# Side-chain swaps in a minibinder against a sulfur carrier protein

The target is the sulfur carrier subunit of bacterial molybdopterin synthase: MKVNVLAFGIAKEIVGGSTVEVELTSDATVGELRAELEEQYPRLAQLASFMIAVNNEYAVADNALQQRDEIAIIPPVSGG

The starting design is a 75-residue minibinder: QSARLDRAVQAAINFILQQLIRFRDDLLRRGSYTRAAIERRARQIVGELFDDFSEERRQEIFDEIMSRFEEYLRQ

The site spans the target's strands (L6, M51, I74), its loops (F8, G9, N56, Y58, P75, V77, S78) and a helix bearing K12. The binder meets it with helix 1, helix 2 and the loop that follows. All structures and binding effects here are computed, not measured, and may be mistaken.

Each round makes swaps in the parent, the best design so far, and is judged against it.

## Round 1

If the binder carries A12P, is its binding predicted to get stronger?

Prediction: Yes, much stronger. In helix 1, proline rests on target F8 as alanine does. Binder F15 gains target V77, while binder A8 loses target L6. Proline often disrupts helices, but here its compact, rigid ring may suit the aromatic surface and settle the helix against it. A12P is carried forward.

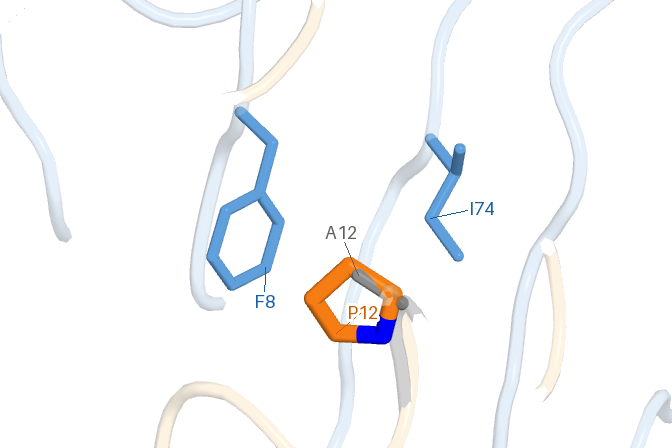
A12P beside target F8 and I74, with the old side chain gray, the new one orange and target residues blue. Only one of the repeated predictions is pictured each time, with dashes for its possible hydrogen bonds; only those that persist from model to model count as bonds in the text.

## Round 2

Is it true that the P12W, F15E variant is expected to bind more poorly than the parent?

Prediction: Yes, far more poorly. In the parent, these helix 1 residues cover target F8, M51, I74 and V77. The variant cannot be placed reliably, so its contacts are unknown. Tryptophan may be too bulky, and glutamate would bring charge to a nonpolar patch, but their effects cannot be separated. The parent stays.

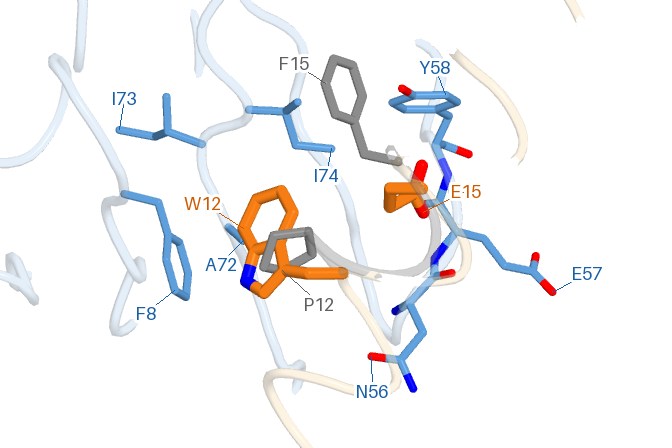
P12W and F15E with target residues including F8, Y58 and I74.

## Round 3

How does Q10M change the predicted affinity?

Prediction: It probably leaves it unchanged. Glutamine and methionine both lie against target N56 from helix 1, which suggests that this contact does not need a polar tip. The swap is not kept.

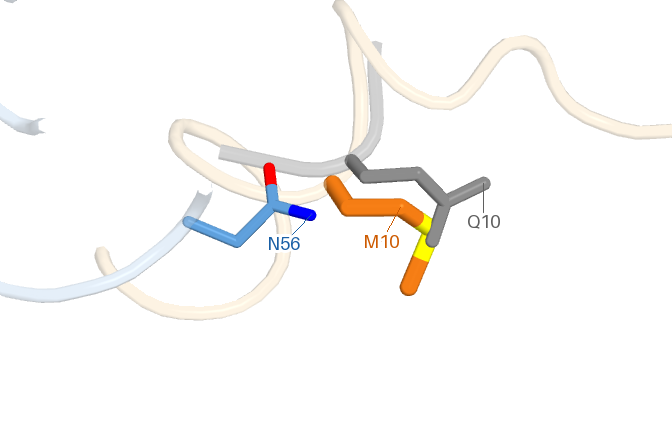
Q10M beside target N56.

## Round 4

Is the A8R, V46I variant modelled as a worse binder than the parent?

Prediction: No, it is better. In helix 1, alanine only grazes target L6 and F8, whereas arginine packs against L6, plausibly through its long carbon stem. Position 46 in helix 2 has no lasting target contact with either side chain, though isoleucine could affect the binder's own packing. Neither swap can be credited alone, and both are kept.

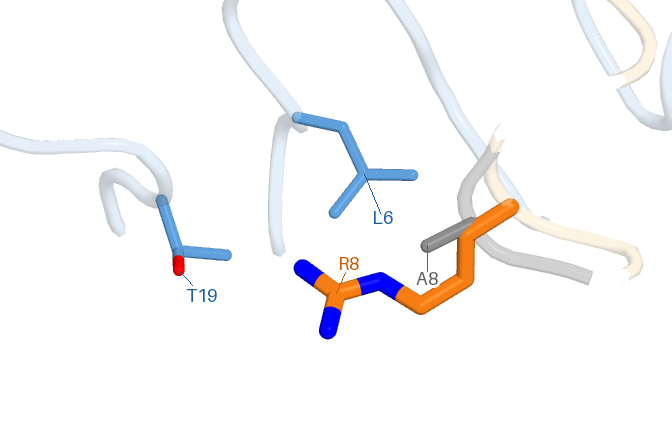
A8R near target L6 and T19.

## Round 5

Are P12Q and Q18K expected to increase affinity?

Prediction: No, a large decrease is expected. In this parent, P12 touches target F8 and I74, and Q18, farther along helix 1, leans on target Y58. The variant has no dependable docked structure. A flexible, polar glutamine seems a poor match for proline's nonpolar site, although the new lysine may also contribute. Both are dropped.

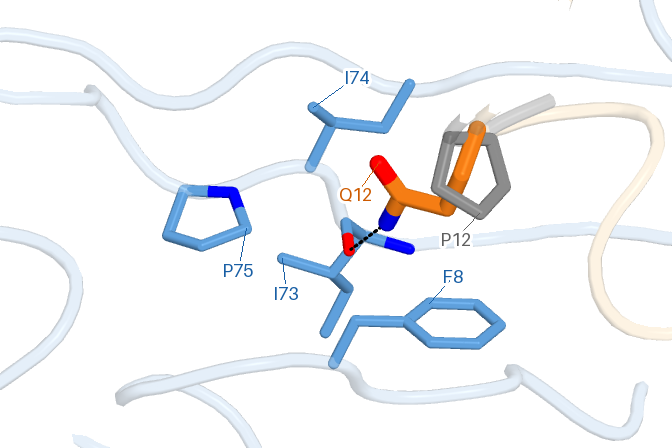
P12Q near target F8, I74 and P75.

## Round 6

What is the computed binding outcome of R7Y with R8V?

Prediction: A reduction. In helix 1, tyrosine lies against target N55, N56 and E70, where R7 only brushes the last two. Valine keeps R8's contact with target L6. Binder F15 gains a backbone hydrogen bond to target Y58, but binder Q44 loses its bond to target S78.

The added contacts do not pay off. That lost bond may matter, as may removing positive charge near the target's acidic E70. The parent stays.

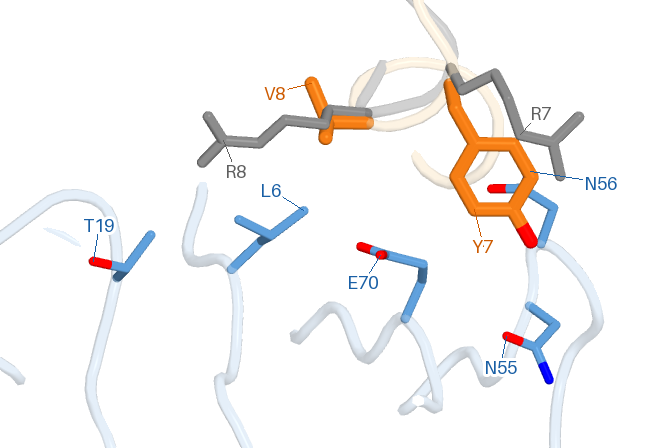
R7Y and R8V with target L6, N55, N56 and E70.

## Round 7

With F50I and D51E, would the modelled binding get stronger?

Prediction: No, it would weaken instead. Both sit in the loop after helix 2. Isoleucine still touches target F8, but without an aromatic ring. D51 forms a salt bridge with target K12, despite the like charge of target E13 nearby, while the longer glutamate holds no stable contact.

Binder P12 also loses target I74, and binder D52 stops packing against target K12. Ring shape and acid length could both matter. Neither swap is kept.

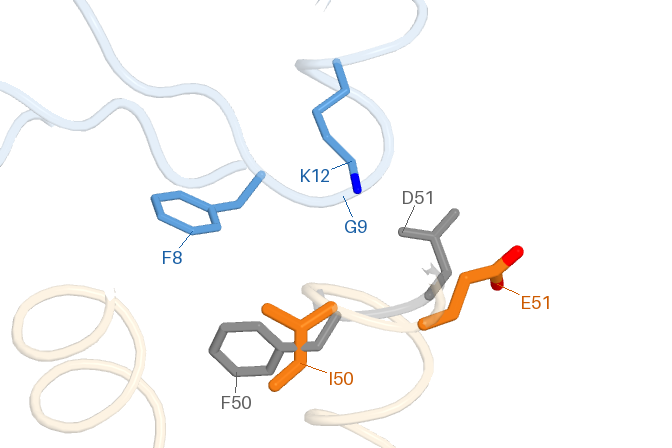
F50I and D51E near target F8, G9 and K12.

## Round 8

Is it true that P12A with R41V is predicted to bind more poorly than the parent?

Prediction: Yes, by a wide margin. Alanine keeps target F8 but loses I74. In helix 2, valine still touches target G79, but its side chain cannot replace arginine's hydrogen bond to the target S78 backbone. Binder N14 loses its bond to the target N56 backbone, while binder R7 gains target N55 and N56, and R8 gains target E70.

Round 1 makes the loss of proline a likely cause, leaving R41V's share uncertain. Both are dropped.

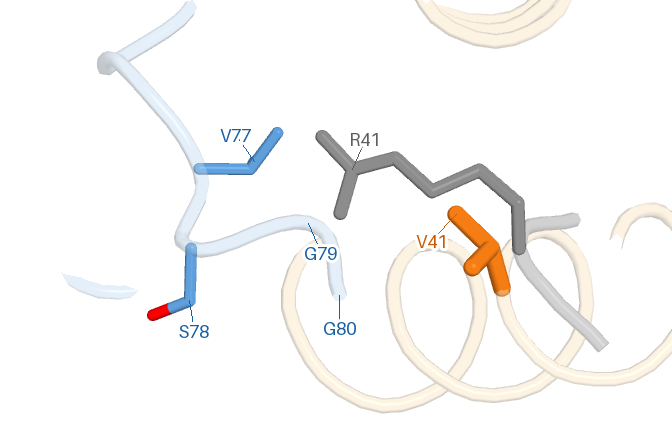
R41V beside target V77, S78, G79 and G80.

## Round 9

How does S32G affect the computed affinity?

Prediction: It probably makes no difference. This binder loop position stays off the target with either residue, and the loop appears to tolerate glycine's flexibility. The parent stays.

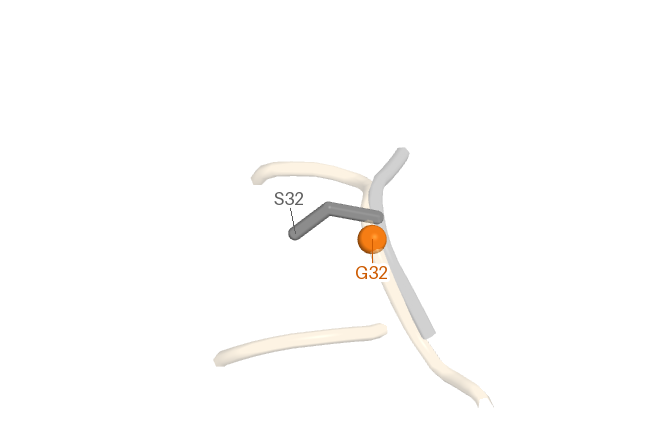
S32G, with no target residue close enough to draw.

## Round 10

Is the E48N variant predicted to be worse at binding than the parent?

Prediction: Yes, it is worse. From helix 2, E48 packs against target V77 and S78 and hydrogen bonds to both the backbone and side chain of S78. Asparagine merely skims target G9 and V77. Binder Q44 also loses its bond to S78, although binder F15 gains target Y58.

The shorter, neutral side chain apparently cannot sustain this polar network. E48 is retained.

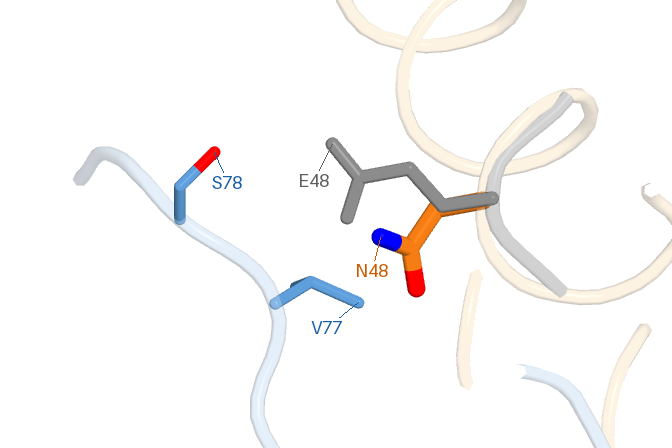
E48N beside target V77 and S78.

## Round 11

Is F15V expected to raise affinity?

Prediction: No, a decrease is expected. Phenylalanine reaches from helix 1 across target M51, I74 and V77, while valine touches only the first two. Both are nonpolar, so size and reach seem to matter, and valine is also less suited to a helix. F15 is retained.

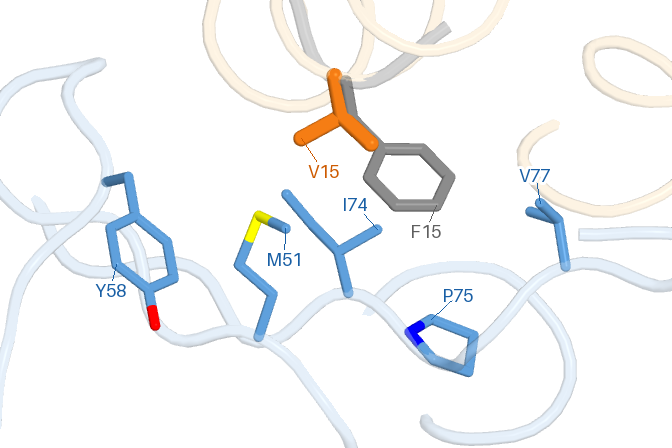
F15V among target M51, Y58, I74, P75 and V77.

## Round 12

What binding outcome is predicted for L5G with V9I?

Prediction: An improvement. Position 5, in the binder's opening loop, makes no persistent target contact before or after. In helix 1, isoleucine just reaches target F8, which valine does not steadily touch.

The extra carbon may extend the nonpolar interface, or glycine may relax the start of the helix. So light a contact does not settle the cause. Both swaps are carried forward.

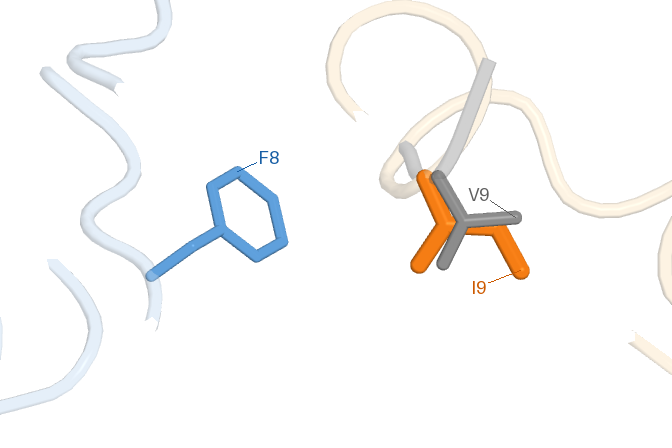
V9I near target F8.

## Round 13

If the binder carries Q1S and A37E, does its computed binding strengthen?

Prediction: No, it stays about the same. Neither the first residue nor position 37 in helix 2 engages the target in either design, so the changes in size and charge probably have little to act on. Neither is kept.

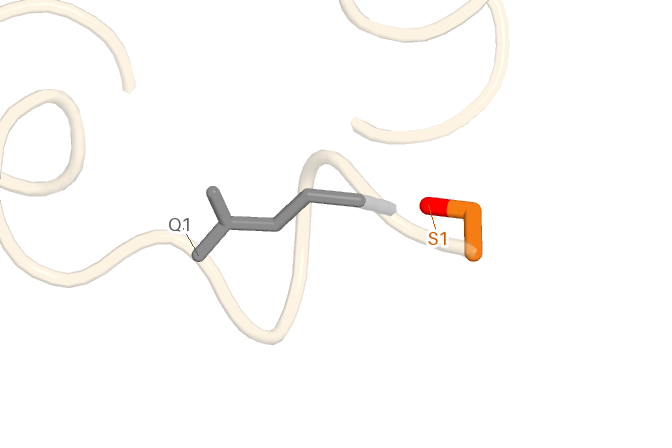
Q1S, with the old binder laid onto the new pose and no target residue close enough to draw.

## Round 14

Is it true that the A3P, F23E variant is expected to bind less well than the parent?

Prediction: No, binding is comparable. Position 3 in the opening loop stays clear of the target. In helix 1, F23 has no regular target contact, and glutamate only grazes target G79, apparently too lightly to matter. The parent stays.

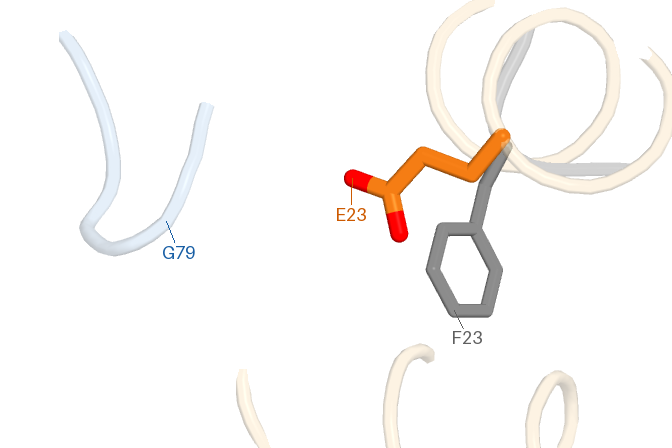
F23E near target G79.

## Round 15

How do the binder swaps A37E and E70D change the modelled affinity?

Prediction: They probably leave it where it is. These positions, in helices 2 and 3, form no lasting target contact before or after. Adding one acid and shortening another away from the interface seems tolerated. Neither is kept.

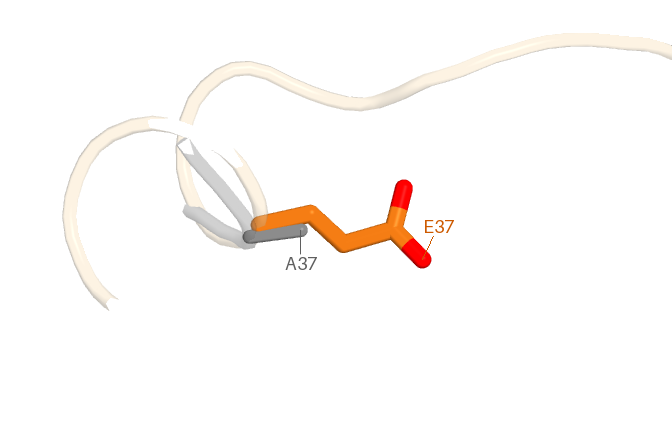
A37E, with no target residue close enough to draw.

## Round 16

Is the P12A, S32G variant computed to bind worse than the parent?

Prediction: Yes, far worse. Alanine again keeps target F8 and loses I74, while position 32 remains off the target. Binder Q10 loses target N56, though binder Q18 gains target Y58 and binder L49 gains target F8.

S32G alone is neutral in round 9, and proline beats alanine in round 1, so P12A is the likely cause. Both swaps are dropped.

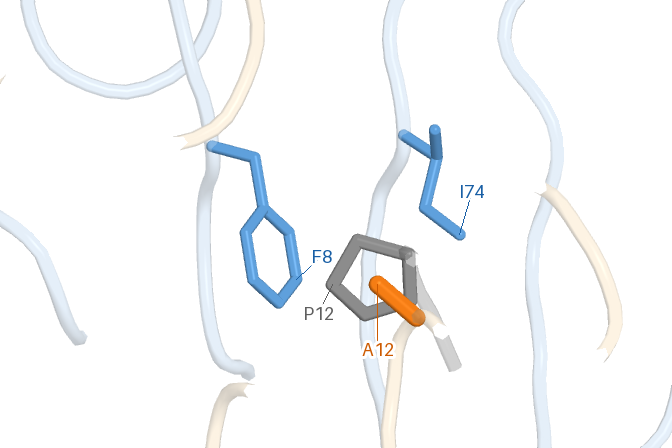
P12A beside target F8 and I74.

## The best design

The round 12 design, carrying L5G, A8R, V9I, A12P and V46I, is the best overall. It has a confidently modelled interface and is predicted to bind far better than the start.

Its sequence is: QSARGDRRIQAPINFILQQLIRFRDDLLRRGSYTRAAIERRARQIIGELFDDFSEERRQEIFDEIMSRFEEYLRQ

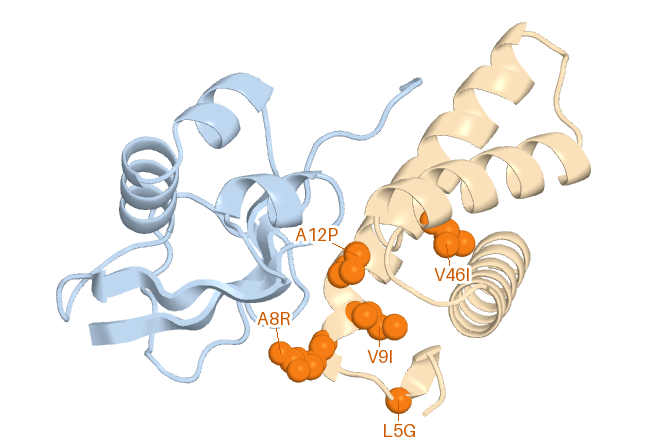
The final complex, with the target pale blue, the binder pale orange and side chains that differ from the start as orange spheres.

## What this target wants

The predictions favor close nonpolar packing over target F8, M51, I74 and V77. Proline at binder position 12 has the strongest support, as every variant replacing it fares far worse. Position 15 favors a large nonpolar side chain such as phenylalanine. Binder I45, L49 and F50 complete this surface, although none is tested alone. R8 and I9 at its edge each come with a predicted gain, shared with a second swap.

Around this patch, the models favor polar side chains of the right length. Binder E48 hydrogen bonds to target S78, alongside R41 and Q44. Binder D51 and D52 pair with target K12, binder R7 pairs with target E70, and binder N14 bonds to the target N56 backbone. Of these, only E48 is tested alone.

The predictions argue against replacing P12, shrinking F15 or trading E48 for a shorter, neutral residue. Less directly, they discourage putting charge on the nonpolar patch or disturbing the loop at positions 50 and 51. The swaps tried at binder positions 1, 3, 10, 23, 32, 37 and 70 make little predicted difference.